Varying a nanobody against a Paraburkholderia immunity protein

A helical isoleucine stood out on the target, immunity protein 26 of a Paraburkholderia polymorphic toxin system, because the starting nanobody surrounded it with hydrophobic side chains. All structures and outcomes here were computed, with each effect judged by comparing modelled interfaces, and nothing was measured. Nanobody numbering runs sequentially along the chain.

Target sequence: MPIVLARSNTFKWKFKLREIAESGEVVESAITLIVRRVDEPEFQELIKESQADLLKKVIVGWPSGEVLGSDGPIEYSPENFDALIADPHRVRQLSQEYVRANVALPEKN

Starting nanobody: QVQLQESGGGLVQAGGSLRLSCAASGSISGINMWTWYRQAPGKQREWVATMFPRWDTVYASSVEGRFTLSRDNAKNTVYLQMNSLKPEDTAVYYCNLARFGTQYWGQGTQVTVSS

Backbone model:
């Protein structure tokens, strides 16, 4: 693989999720995603869309072994990404964590 | 031509509550994103909470569970209810409104929490 320069517009981010297991218990897990930072003008356009559309625009992948299915790790692909964001509860949590990671950081004034 | 005016700041003892208001004058129909920031002397401005048109409000971890952002559409006003206040919450609180690629700022309201 060629060297990919890590710039301020993409980064790894570990997000915390709370999900309900088949037992009915709330379990906490973490997911590591590769996301891009968006500037203020782009962000103002994104808030006009759904939280799922936000995630489609800002999640660019995930590292190998960081997302688990029932049969072990699942690799990034468009199909597996669609499965990740099919659950509205997961979408809400991921989008909230992304906002904290991207919008909350102060910019120079 | 939007102007924002914060109000509701003051001096309060730790554990107390305050409600800040941010009222917009002028036309603000359409999509709006409201944000509260705070800045203590000698520190960088800190994001507090953002209210979206369609998404749930998001809070900074330091205030989640203690602060609540709400809106009165008829008055073009947002409110920041601040409960269980701590001395660390002492700051000038600024309201920000983002619309059509532009941001508008209020002049700020002082909140002082004594221990």

That isoleucine, I47, lay against binder M33 in CDR1 and F52, P53 and W55 in CDR2. CDR3 offered its backbone to target Q44, while the framework reached target R100. Each round made substitutions in the incumbent, the best design so far, and was compared with it.

Round 1 combined W55L in CDR2 with R99G in CDR3 and gave a much poorer predicted binder, with no reliable placement on the target. W55 had rested against target L46, I47, Q51 and L54 and hydrogen-bonded to the E49 backbone, whereas binder R99 only grazed Q44. Leucine is smaller and has no side-chain hydrogen-bond donor, which may explain the loss, although glycine could also have loosened CDR3.

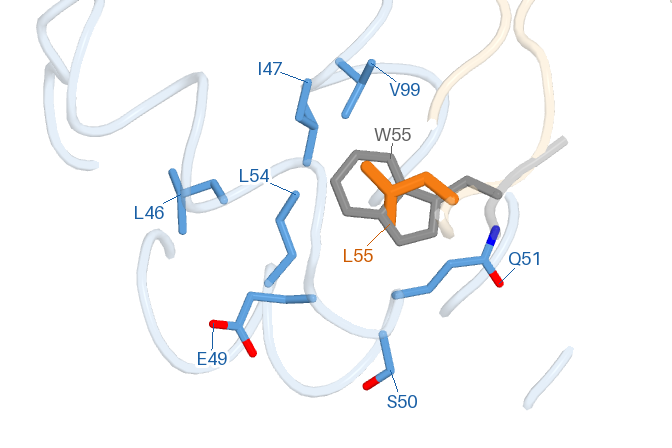
W55L near target L46, I47, E49, Q51 and L54, with the old side chain gray, the new one orange and target residues blue. The close-ups each come from a single predicted structure, whose polar contacts are dashed; some don't hold up in repeat predictions, and the text doesn't count them.

With W55K and F100Y, round 2 produced a far poorer predicted binder whose position was uncertain. Lysine replaced a broad ring with a flexible, charged chain, probably a bad match for target L46 and I47. Binder F100 had bonded to Q44 through its backbone, which tyrosine shares, so suspicion fell mainly on position 55.

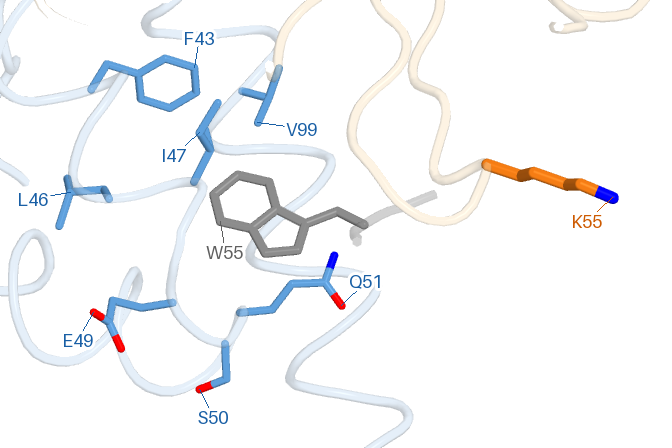
W55K overlaid on the earlier pose, near target L46, I47, E49 and Q51.

Round 3 paired I31P in CDR1 with F52L, and the result was a poorer predicted binder. I31 had leaned on target K48, which proline hardly reached. L52 kept phenylalanine's contacts with target F43, I47 and V99. Nearby, binder R54 gained backbone partners, while W55 picked up target S95 but lost L46 and its bond to E49, suggesting that CDR2 had shifted.

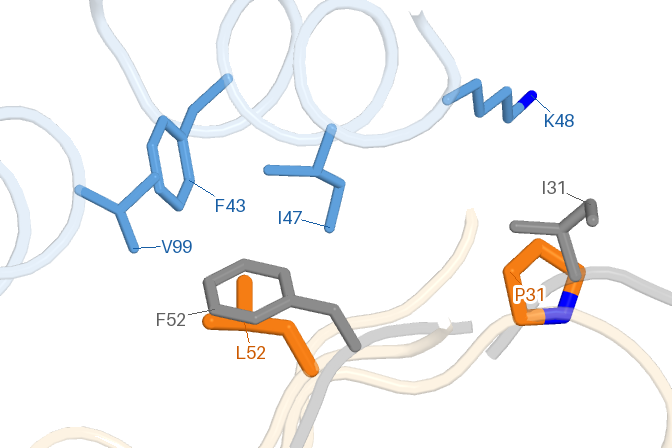
F52L and I31P beside target F43, I47, K48 and V99.

I31V and F52Y made a poorer predicted binder in round 4, and it sat differently on the target. The shorter valine had no lasting contact. Y52 lay against target Q96 and V99, having left F43 and I47, perhaps because its hydroxyl was hard to accommodate in that nonpolar patch.

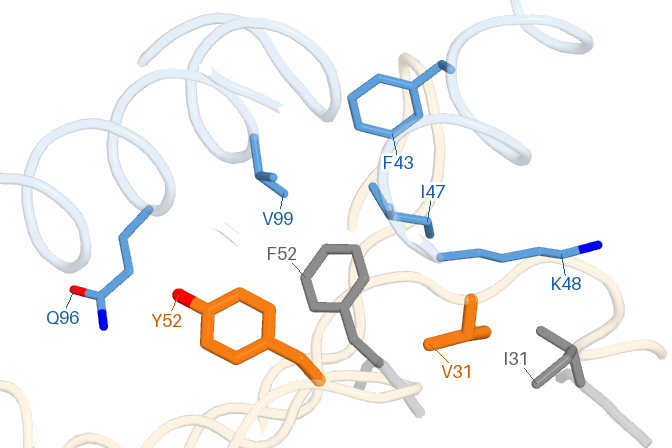
F52Y and I31V with target F43, I47, K48, Q96 and V99.

Round 5 brought F52D and A98G, yielding a much poorer predicted binder that could not be placed with confidence. Burying aspartate among target F43, I47 and V99 would strip water from a charge without supplying a partner. Glycine also removed the methyl group that binder A98 had set against Q44, so either change could have contributed.

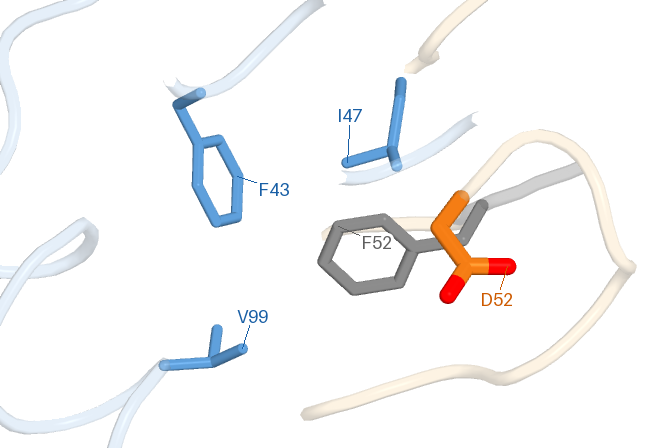
F52D superimposed on the earlier pose, beside target F43, I47 and V99.

The Y59L and G101F variant of round 6 was a far poorer predicted binder, without a dependable pose. Both original residues had used backbone hydrogen bonds, binder Y59 to target R100 and binder G101 to target Q44. Glycine permits close approaches and unusual backbone angles, and a phenyl ring may have prevented either.

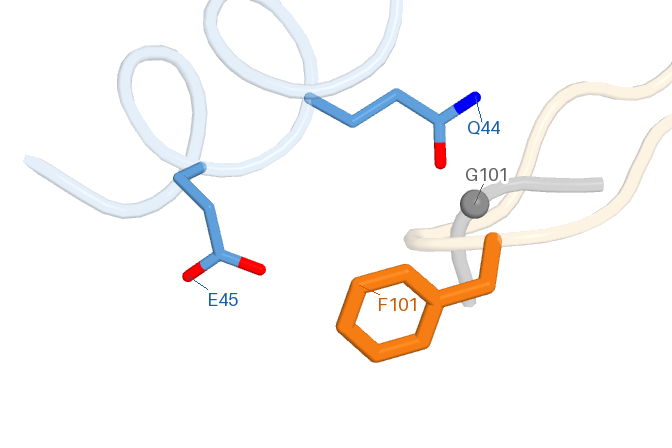
G101F laid onto the earlier pose, near target Q44 and E45.

In round 7, I31G with Y59Q gave a much poorer predicted binder, and its docking was unresolved. Glycine removed the side chain that had met target K48. Glutamine could in principle keep the backbone bond to target R100, so any harm at position 59 was probably indirect, perhaps through lost support for CDR2.

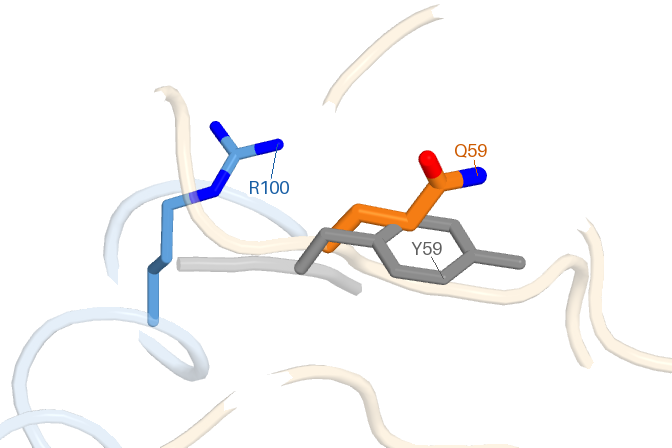
Y59Q beside target R100.

Round 8 changed CDR3 with R99S and T102N, making a poorer predicted binder with no settled orientation. Both original residues had only brushed target Q44, so their contacts did not explain the result. They may have helped shape the loop.

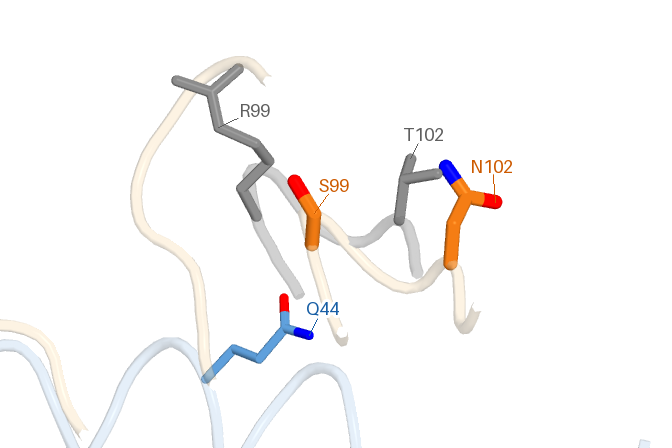
R99S and T102N near target Q44.

A poorer predicted binder also came from G101R and T102S in round 9, again without a trustworthy pose. Serine trimmed a methyl group from a marginal contact, while arginine added a long side chain where the binder's backbone had met target Q44. Losing glycine seemed the likelier cause.

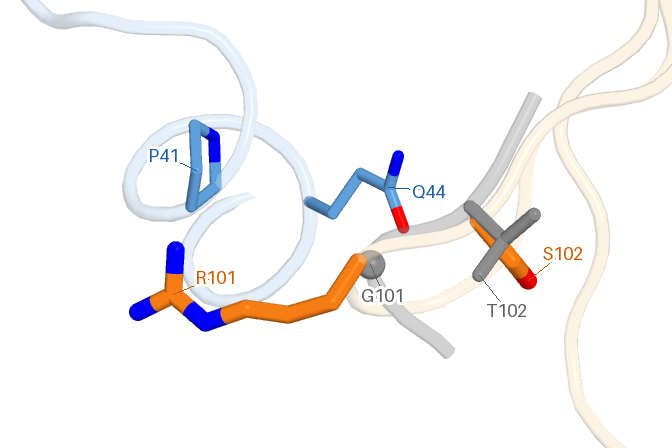
G101R and T102S overlaid on the earlier pose, near target P41 and Q44.

Round 10 joined F52L to T102R and returned a poorer predicted binder. L52 again met target F43, I47 and V99, and binder R102 skimmed Q44 as threonine had. Binder T50 gained target V103 and W55 gained S95, but M33 and P53 lost I47, and W55 lost L46. Thinner coverage of I47 may have outweighed the gains.

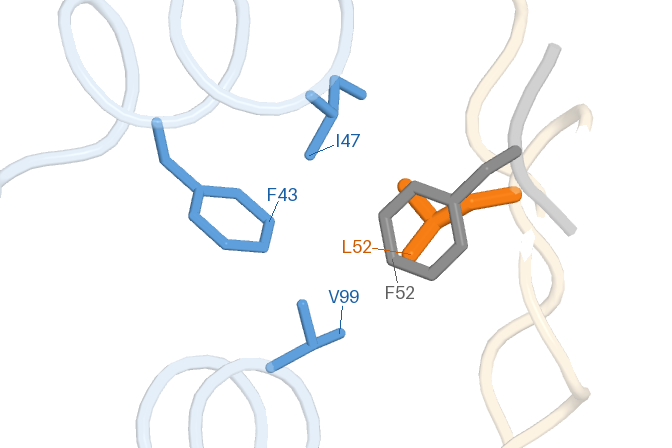
F52L among target F43, I47 and V99.

P53F and G101N, in round 11, led to a poorer predicted binder whose placement was unclear. Binder P53 had both touched target I47 and restrained CDR2, a role that phenylalanine might not fill. Asparagine, like the other replacements for G101, could have disturbed the backbone bond to Q44.

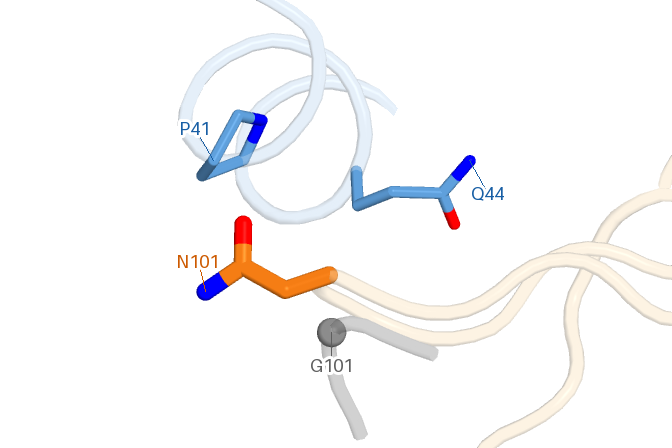
G101N near target P41 and Q44.

Round 12 introduced R54K and A98G; this was a much poorer predicted binder, lacking a credible pose. Binder R54 had hydrogen-bonded to the target K48 backbone, which lysine could also do. A98G had now appeared in two large setbacks, hinting that alanine's fit against Q44 mattered, though it was never tested alone.

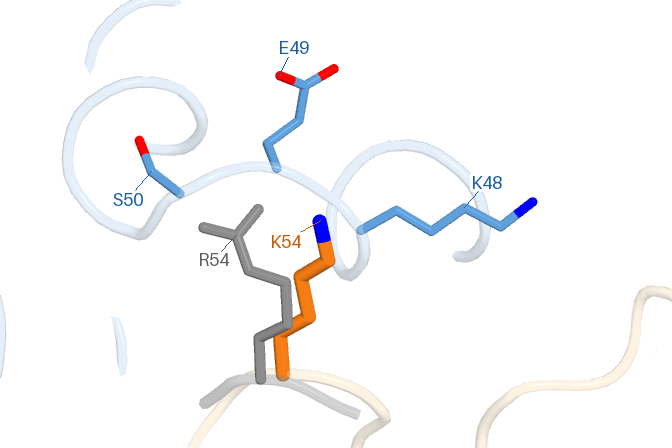
R54K beside target K48, E49 and S50.

Combining P53F with R54T in round 13 gave a far poorer predicted binder with no well-defined position. The pair removed the proline against target I47 and shortened the side chain that had reached the K48 backbone. Threonine can donate a hydrogen bond, but probably not from that distance.

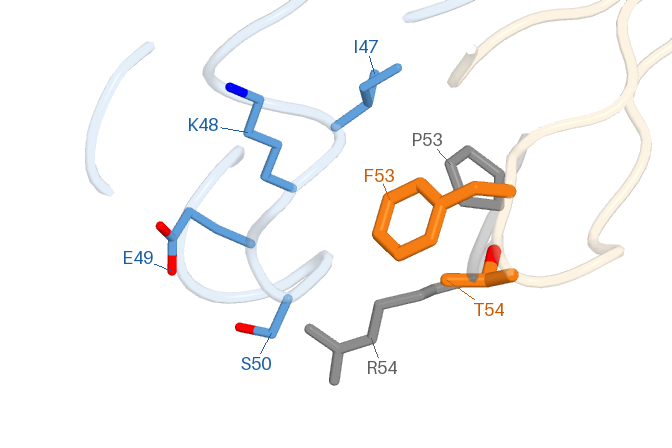
P53F and R54T superimposed on the earlier pose, near target I47, K48, E49 and S50.

For round 14, V58R and A98N produced a much poorer predicted binder that found no convincing pose. Binder V58 had nestled against target Q96, V99 and R100, where arginine would bring bulk and positive charge close to the target's own arginines. Asparagine may also have crowded Q44.

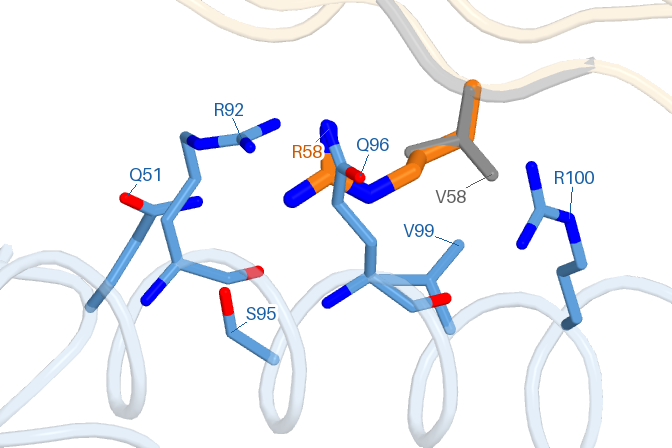
V58R laid onto the earlier pose, near target R92, Q96, V99 and R100.

Round 15 paired I31L with Q103R and gave a better predicted binder. L31 preserved the packing on target K48. In CDR3, R103 kept glutamine's contact with target E40 and added a salt bridge, a plausible source of the gain, though the substitutions were not separated. Binder M33 and Y37 engaged target V103, and binder R99 bonded to Q44 through its backbone, while CDR2 gave up some packing. This design became the incumbent.

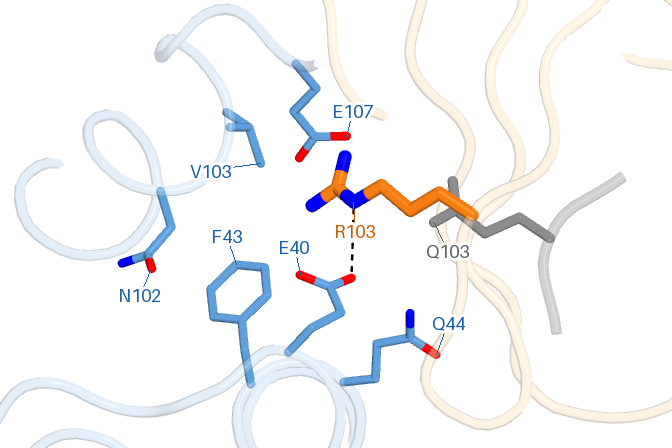
Q103R with target E40, F43, Q44 and N102.

Added to that design in round 16, M33L and R54K made a poorer predicted binder. K54 retained the bond to the target K48 backbone. L33 still touched target F43 and I47 but lost V103, as did binder Y37, and CDR2's regained contacts did not compensate. Methionine's longer, unbranched chain may span this patch better. The incumbent stayed.

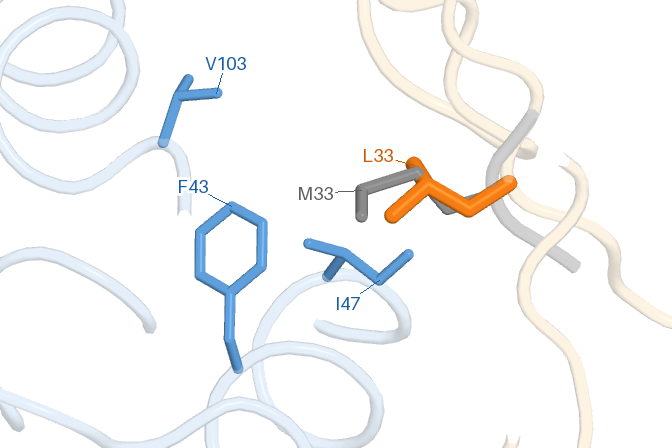
M33L beside target F43, I47 and V103.

R54K and V58L together yielded a better predicted binder in round 17. K54 kept the backbone bond and also packed against target K48, while L58 met Q96 as valine had. Lysine's added packing or leucine's extra bulk may have helped. Since R54K had also appeared in two setbacks, its companions or background evidently mattered. Both substitutions were carried forward.

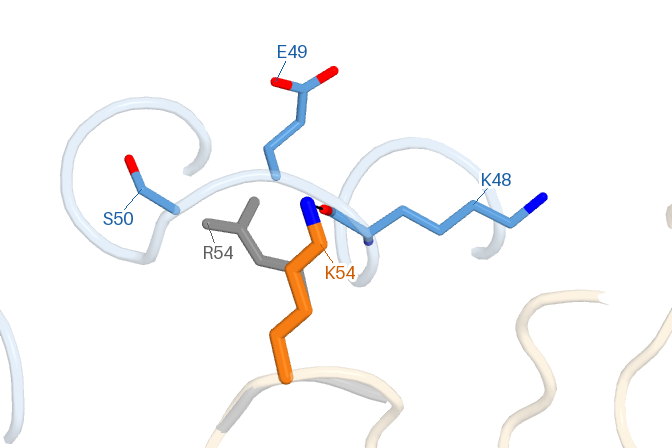
R54K next to target K48, E49 and S50.

Round 18 added F52L and T57D, and the outcome was a better predicted binder, which became the incumbent. L52 held the contacts with target I47 and V99. D57, like threonine, made no persistent contact, but neighbouring binder D56 formed a salt bridge with target R92, W55 reached S95, and L58 reached V99. Aspartate may have adjusted the loop or complemented the nearby positive charge. F52L had accompanied earlier losses, so it could not be credited alone.

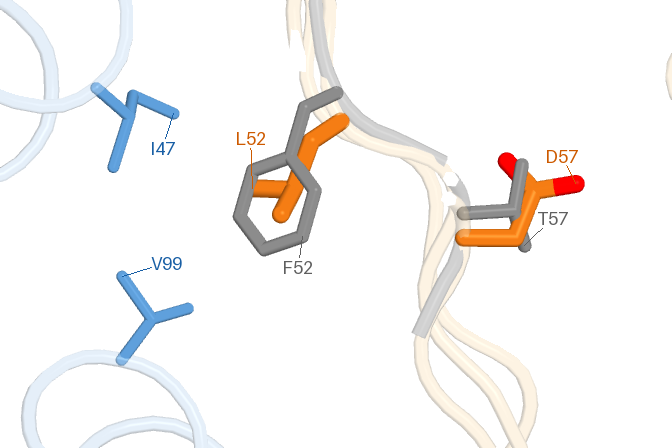
F52L and T57D, with target I47 and V99.

The best design overall carried I31L, F52L, R54K, T57D, V58L and Q103R. It was a much better predicted binder than the start, with a confidently modelled interface.

Final nanobody: QVQLQESGGGLVQAGGSLRLSCAASGSISGLNMWTWYRQAPGKQREWVATMLPKWDDLYASSVEGRFTLSRDNAKNTVYLQMNSLKPEDTAVYYCNLARFGTRYWGQGTQVTVSS

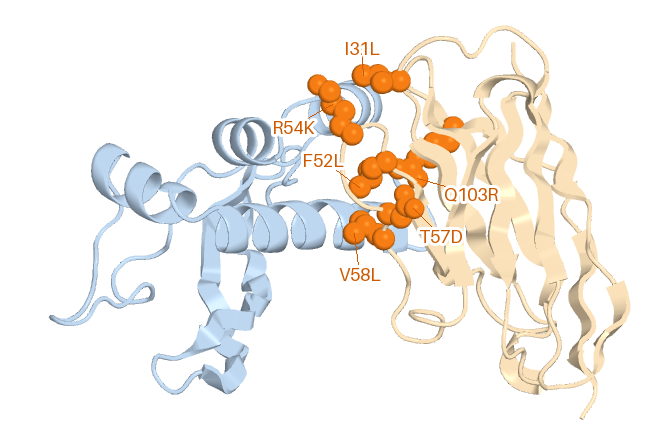
The whole final complex, with the target pale blue, the binder pale orange and side chains that differ from the start as orange spheres.

For this target, the predictions favor hydrophobic cover over F43, I47, V99 and V103, supplied mainly by binder M33, L52, P53 and W55 with framework W47. Tryptophan at binder position 55 offers both breadth and a bond to the target E49 backbone. Leucine suits binder positions 31 and 58, and a long hydrogen-bond donor at 54 reaches the target K48 backbone. Target Q44 is best met by the CDR3 backbone, with A98 and G101 retained. Around this core, the models favor opposite charges: binder R103 against target E40, and binder D56 against target R92.

Although every substitution was tested in a pair, the predictions argue against polar groups at binder position 52, positive charge at 58, very short side chains at 31, and replacing P53, W55, Y59, A98 or G101.